# A minibinder against a sand fly replication factor A subunit

The surface covered by this binder ran from a patch of beta strands, across an acidic loop, to a helical stretch with exposed methionines and aromatic rings. It belonged to putative replication factor A protein 3 from Phlebotominae. All structures and binding effects described here were computed, not measured.

Target sequence: MSDPLRTIVNGASLRINVGKQVSIIVKVDTYDIPGTLLKGITTDDATINVNLSAPLETNLRNRWVEVIGQASRPDTINNAEVIIFPDDGQELDKKSHNMMIQFLSNAPNVYSIR

Starting binder, 75 residues: REISKKEIKEQAKEYEKIIKEIIKVLKKKGGDEKNIKMLEEILEALKKSKNNSLSLYVVSPPPEELKEILKKIKQ

Backbone model:
Amino acid sequence: MSDPLRTIVNGASLRINVGKQVSIIVKVDTYDIPGTLLKGITTDDATINVNLSAPLETNLRNRWVEVIGQASRPDTINNAEVIIFPDDGQELDKKSHNMMIQFLSNAPNVYSIR
Amino acid sequence: REISKKEIKEQAKEYEKIIKEIIKVLKKKGGDEKNIKMLEEILEALKKSKNNSLSLYVVSPPPEELKEILKKIKQ
Repeated sequence: MSDPLRTIVNGASLRINVGKQVSIIVKVDTYDIPGTLLKGITTDDATINVNLSAPLETNLRNRWVEVIGQASRPDTINNAEVIIFPDDGQELDKKSHNMMIQFLSNAPNVYSIR
Repeated sequence: REISKKEIKEQAKEYEKIIKEIIKVLKKKGGDEKNIKMLEEILEALKKSKNNSLSLYVVSPPPEELKEILKKIKQ
């Protein structure tokens, strides 16, 4: 991957990052034919639409993947690619992932009193 | 494309190292205890996830943002 810096988001934080290159973890719900429009469910249970830059090469239904692309709407990512993990269906620690995102979202305040 | 287990582990090790350093700096400078606790919980999540590539990856993102955070809190 030769992408620039990307903002790591979940469903709740996607809407405030519209216009940015984002990274989001989703469970693949459905995708169309020819496999360029993916609907996924985020780690915080939001549904998003993902327009892929290339058709999916493998069946990813019900699998967690990372989606990297341009946030275009509060529920939509365009020009996206998918990263597949080597694991085989183990449970995802959604709580820890969402906690990590909350930490990164508050990075300027990490050392503040508030 | 598919990220390898080796890449995930290497990224996680670097992420963990930086988180530990951030915690040390915050404790030394009297950083907010709530933020320190959150970082310590992230370290526990890394331990719990080390044998699960998906979970490990999702709690250990690429460390570039952490490096910037560390730089800012060290001044």

The binder's N-terminus made backbone hydrogen bonds with target Val82 and Ile84. Its third helix lay against target Trp64, Phe85, Leu92 and His97, while its second and fourth helices covered target Met99, Met100, Phe103 and Tyr111. Each design was made from the best one so far, which I call the template.

## L54M+E65Q

L54M+E65Q on the binder moved predicted binding up from the start. In helix 3, Met54 kept leucine's contacts with target Trp64, Phe85 and Leu92 and also reached Asp87, plausibly through its longer, more flexible chain. In helix 4, neutral Gln65 settled against target Leu104, which glutamate had only grazed, although neighbouring Leu66 left target Phe103. Neither mutation could be credited alone, and both entered the template.

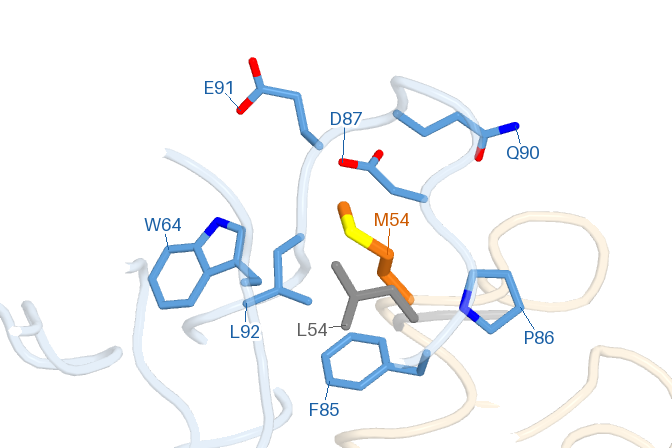
L54M beside target Trp64, Phe85, Asp87 and Leu92, with the old side chain gray, the new one orange and target residues blue. In every panel, a dashed line is a polar contact in that particular model; the text counts only contacts that most of the models share.

## V59L

Where V59L was made, the binder's predicted affinity climbed. This helix 3 position rested on target Ser96 before and after, and adjacent binder Val58 gained a contact with target Phe85. Leucine suits a helix better than beta-branched valine and may have seated this segment better. The mutation was carried forward.

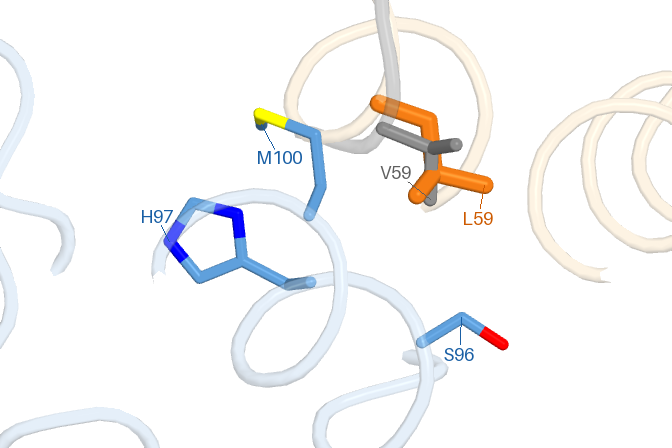
V59L with target Ser96, His97 and Met100.

## D32E

The model suggested that D32E left affinity about where it was. Asp32, in a binder loop, had no steady partner on the target, and the longer glutamate only brushed target Val110 and Tyr111. The template kept aspartate.

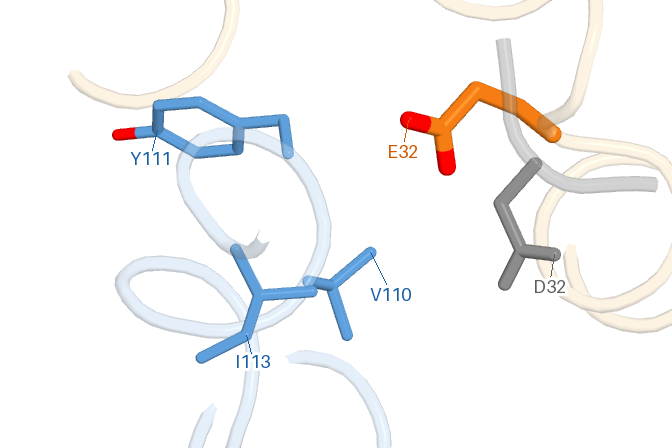
D32E with target Val110, Tyr111 and Ile113.

## Y15R

Y15R sent predicted binding far below the template's. Tyr15 in helix 1 had lightly touched target Met100 and Leu104, whereas arginine held no steady contact. Binder Met54, Val58 and Pro61 also lost contacts, though others formed. A charge beside this hydrophobic patch was probably a poor substitute for an aromatic ring, and tyrosine stayed.

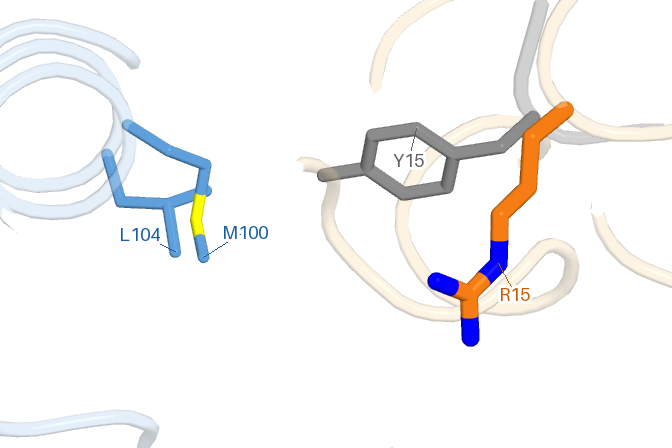
Y15R with target Met100 and Leu104.

## E41D

With E41D, computed affinity was preserved. Both acids leaned on target Met99 from helix 2, so glutamate's extra methylene appeared unnecessary for that contact. The template did not change.

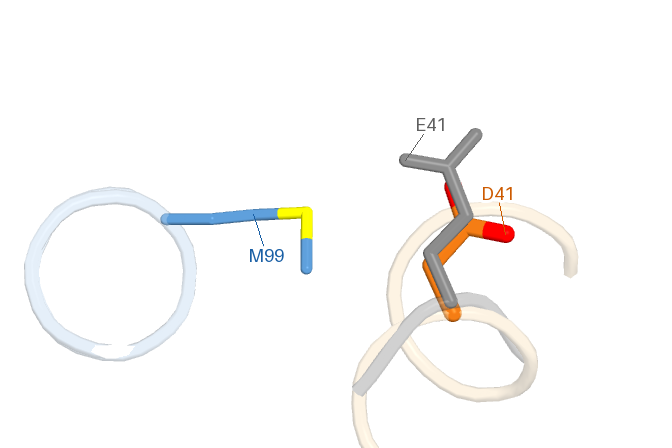
E41D with target Met99.

## N51Q

The model put affinity after N51Q about level with the template. This loop residue hydrogen-bonded to target Gln90 through its backbone in both versions, which probably explained why a longer side chain mattered little. Asn51 was retained.

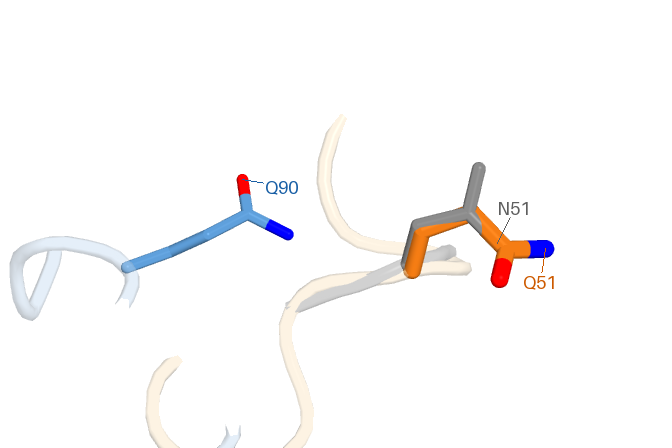
N51Q with target Gln90.

## R1L+P61V

R1L+P61V brought predicted binding sharply down. At the N-terminus, Leu1 kept arginine's backbone hydrogen bond to target Ile84. In the loop after helix 3, however, Val61 only skimmed target Ile8 and Met100, where proline had sat firmly, and binder Ser53 lost target Pro86. Removing the rigid proline ring looked the likelier cause, but the mutations were not tested separately. Both were dropped.

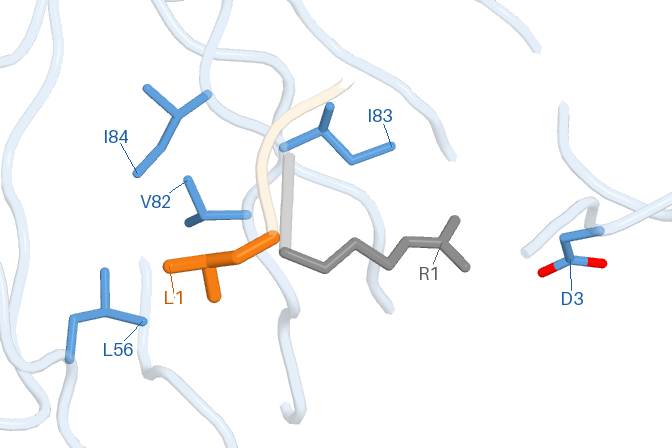
R1L with target Val82, Ile83 and Ile84.

## E41H+Q75E

Where E41H+Q75E was made, expected affinity held steady. His41 kept the helix 2 contact with target Met99 and added a hydrogen bond to target Ser96, while the binder's last residue had no steady contact as either glutamine or glutamate. The added bond brought no evident net benefit, and neither mutation was kept.

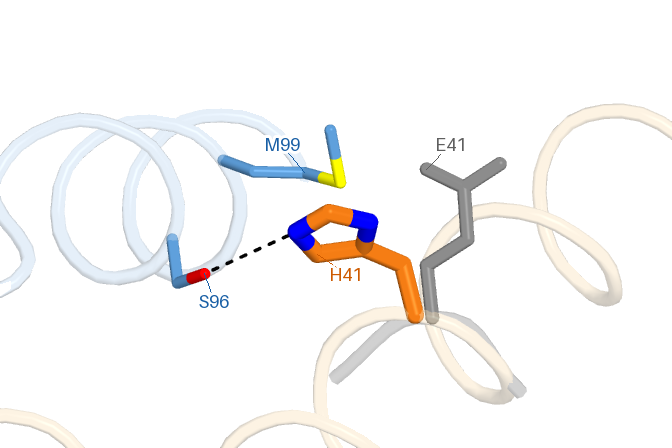
E41H with target Ser96 and Met99.

## I8F

The model suggested that I8F left affinity far lower than before. Binder Ile8 in helix 1 had rested on target Pro86, but phenylalanine only grazed that residue and Phe85. The binder shifted, and its Asn51 and Asn52 lost their hydrogen bonds to target Gln90 and Glu91. The ring was probably too bulky for this spot, and the template kept isoleucine.

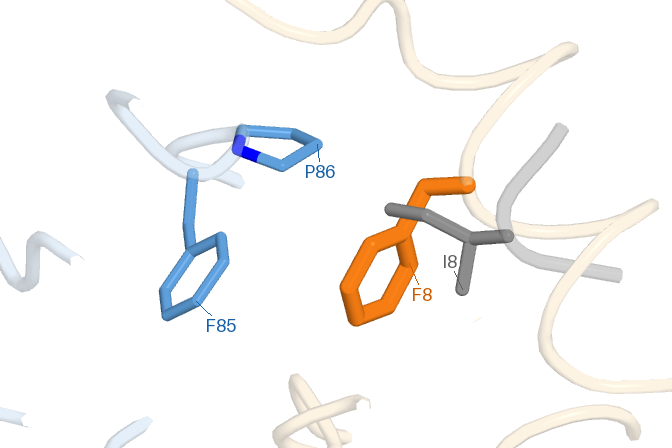
Binder I8F with target Phe85 and Pro86.

## P62L

P62L raised predicted binding over the template. In the loop after helix 3, proline had scarcely reached target Arg6, whereas leucine lay against both Arg6 and Ile8 of the target. Binder Asp32 also gained a hydrogen bond to target Tyr111, while Gln65 let go of target Leu104. The longer hydrophobic side chain seemed to cover surface that proline could not, and Leu62 joined the template.

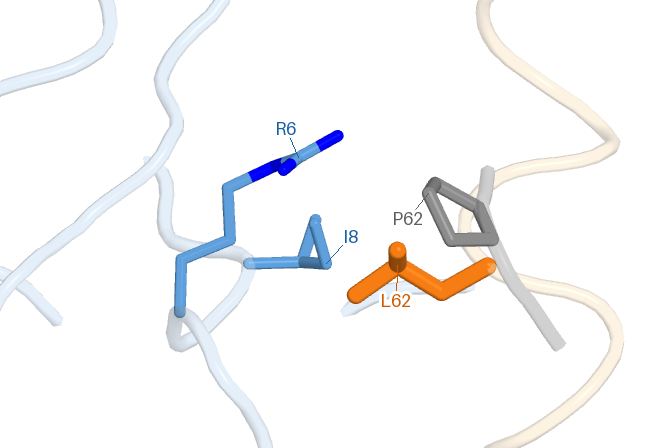
P62L with target Arg6 and Ile8.

## N52V

With N52V, predicted affinity fell steeply. Just before helix 3, Asn52 had lain against target Gln90 and hydrogen-bonded to the backbone of Glu91. Valine, whose side chain cannot make that bond, met target Asp93 instead, in a shifted pose that also broke the bond between binder Asn51 and target Gln90. The amide apparently helped position the binder on the acidic loop, and it was retained.

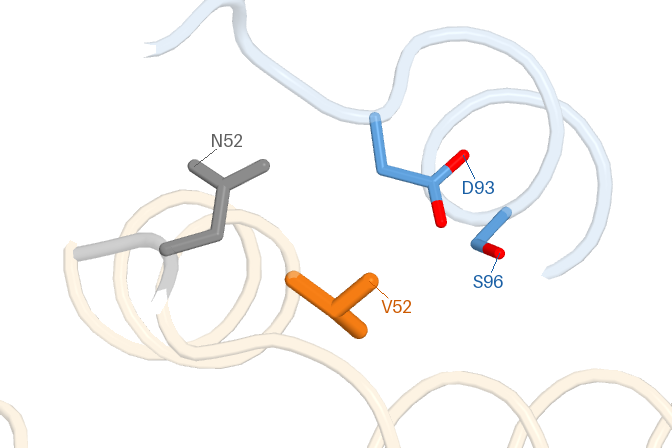
N52V with target Asp93 and Ser96, the old binder laid onto the new pose.

## I8F on the Leu62 template

The model placed I8F, now made alongside Leu62, far below the template in affinity. This time phenylalanine kept isoleucine's contact with target Pro86, but binder Lys5 and Ser53 lost theirs, and binder Ile3 lost its backbone hydrogen bond to target Ile84. In both backgrounds the ring seemed to be accommodated at the expense of other contacts. It was again discarded.

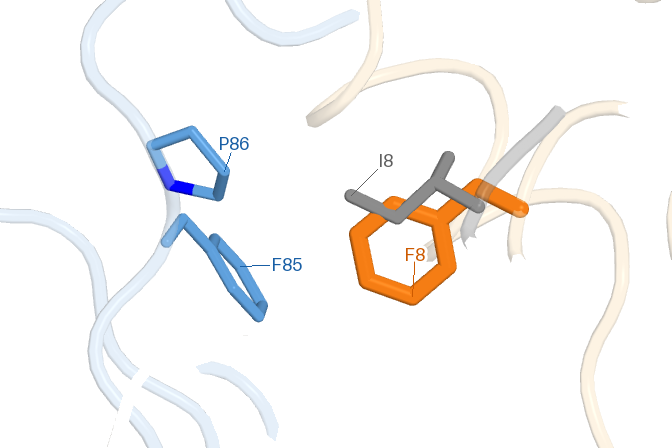
Binder I8F beside target Phe85 and Pro86.

## L46I

L46I left predicted binding flat. Neither isomer made steady contact with the target from this helix 2 position, and the binder seemed to tolerate the change in branching. Leucine stayed.

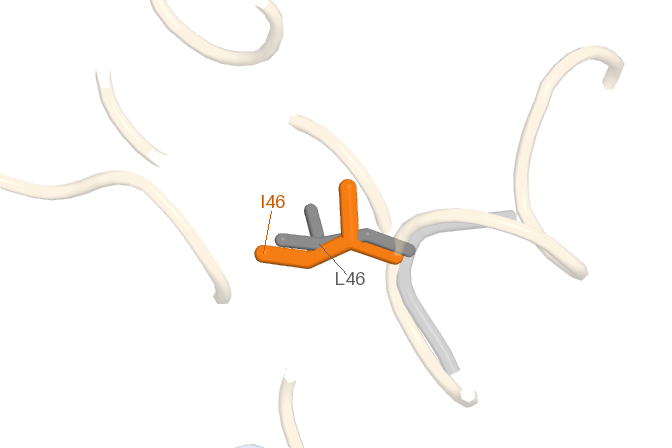
L46I, with no target residue close enough to be drawn.

## I69V

Where I69V was made, modelled affinity was essentially unchanged. From helix 4, isoleucine had touched target Phe103, Ala107 and Tyr111; the shorter valine gave up Phe103. That ring was also covered by helix 2, which may have made the loss cheap. The template kept Ile69.

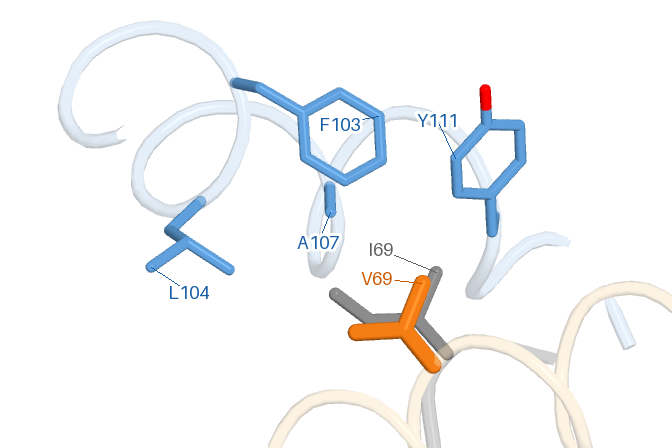
I69V with target Phe103, Leu104, Ala107 and Tyr111.

## G30E

The model suggested that G30E left affinity much as before. This loop glycine had no steady target contact, and glutamate came only marginally within reach of target Arg114. The charges were complementary, but so glancing an approach was probably worth little, and the mutation was not adopted.

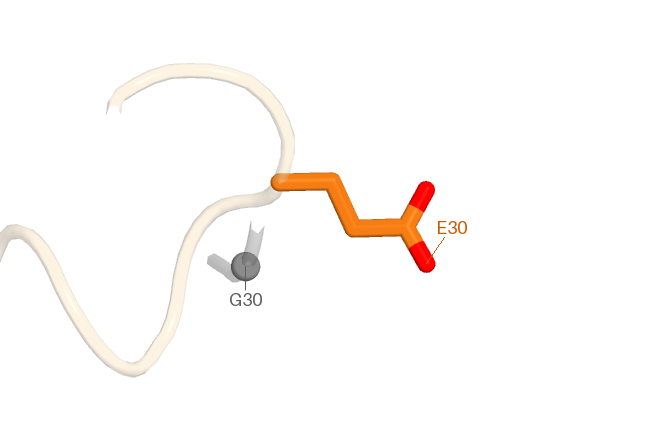
G30E, with no target residue near enough to be shown.

## M38L

M38L kept predicted binding level with the template. Leucine met the same target residues from helix 2 as methionine had, namely Met99, Gln102 and Phe103. Either medium-sized hydrophobic side chain appeared to serve, and Met38 remained.

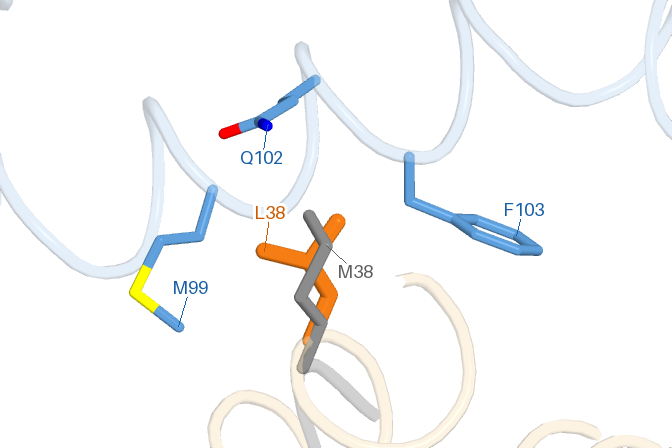
M38L with target Met99, Gln102 and Phe103.

## L62I

With L62I, predicted affinity dropped. The loop residue still touched target Ile8 but no longer Arg6, and binder Asp32 lost its hydrogen bond to target Tyr111. Isoleucine, like the original proline, carries its bulk near the backbone, so leucine's more distant branch probably fitted better. Leu62 stayed.

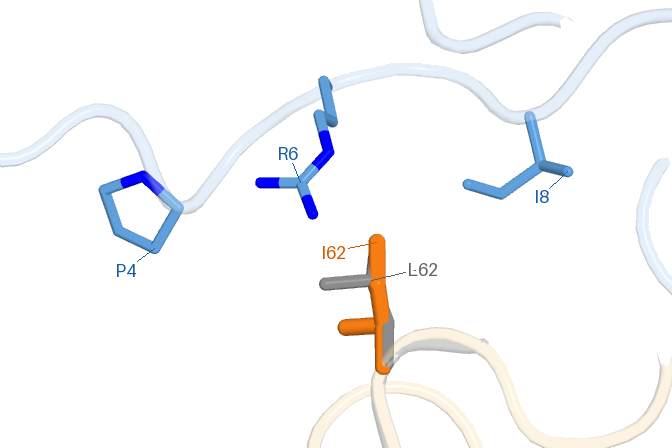
L62I with target Pro4, Arg6 and Ile8.

## E2W

The model indicated that E2W left affinity roughly where it was. Near the binder's N-terminus, tryptophan kept glutamate's contact with target Ile84 and extended to Pro86. The contacts did not explain why the added coverage brought no gain, and the template was unchanged.

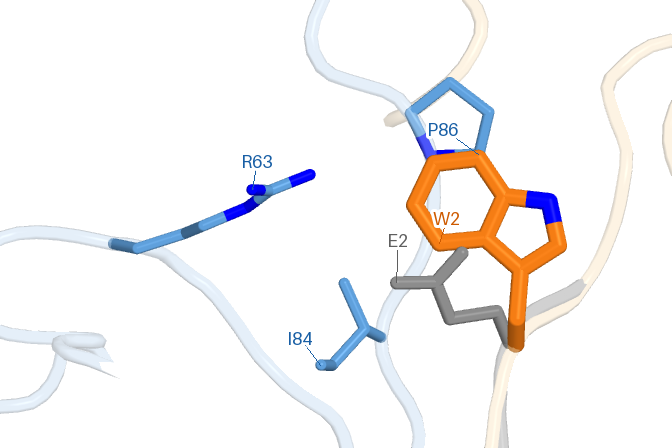
E2W with target Arg63, Ile84 and Pro86.

## The final design and what the target favored

The best design carried L54M+V59L+P62L+E65Q. It was predicted to bind far better than the starting binder, and its interface was modelled with confidence.

Final sequence: REISKKEIKEQAKEYEKIIKEIIKVLKKKGGDEKNIKMLEEILEALKKSKNNSMSLYVLSPLPEQLKEILKKIKQ

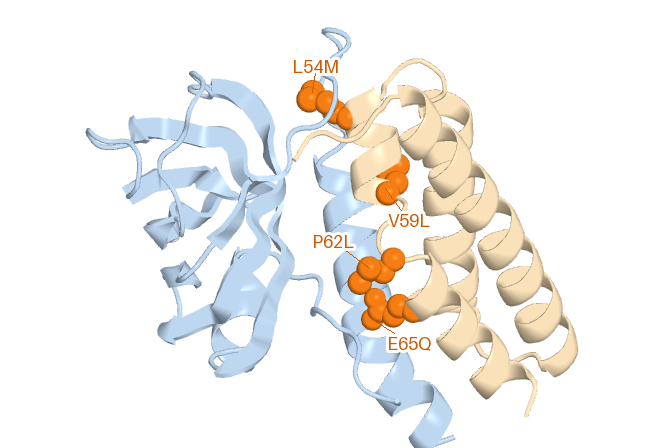
The whole final complex, with the target pale blue, the binder pale orange and the side chains that differ from the start as orange spheres.

The predictions favored a binder with helix 3 well seated: Met54 against target Trp64, Phe85 and Leu92, Tyr57 hydrogen-bonded to target Glu66, Val58 against target Ile25 and His97, and leucine rather than valine at 59. Met54 was tested only together with Gln65, and positions 57 and 58 were never varied. In the following loop, leucine at 62 spanned target Arg6 and Ile8 better than proline or isoleucine, and binder Pro61 was probably worth keeping.

Along the target's acidic loop and the strand before it, the predictions favored a hydrogen-bonding amide at binder position 52, a compact aliphatic residue at 8 and intact backbone pairing with target Ile84. Over the target's helical stretch, binder positions 38, 39, 42 and 69 supplied hydrophobic cover, with conservative swaps tolerated at 38 and 69, and tyrosine was preferred to arginine at 15. Extra reach from binder positions 2, 30 or 32 brought no clear predicted gain. The changes to avoid, by these predictions, were a bulky ring at 8, a positive charge at 15, a nonpolar replacement at 52 and, less certainly, loss of the proline at 61.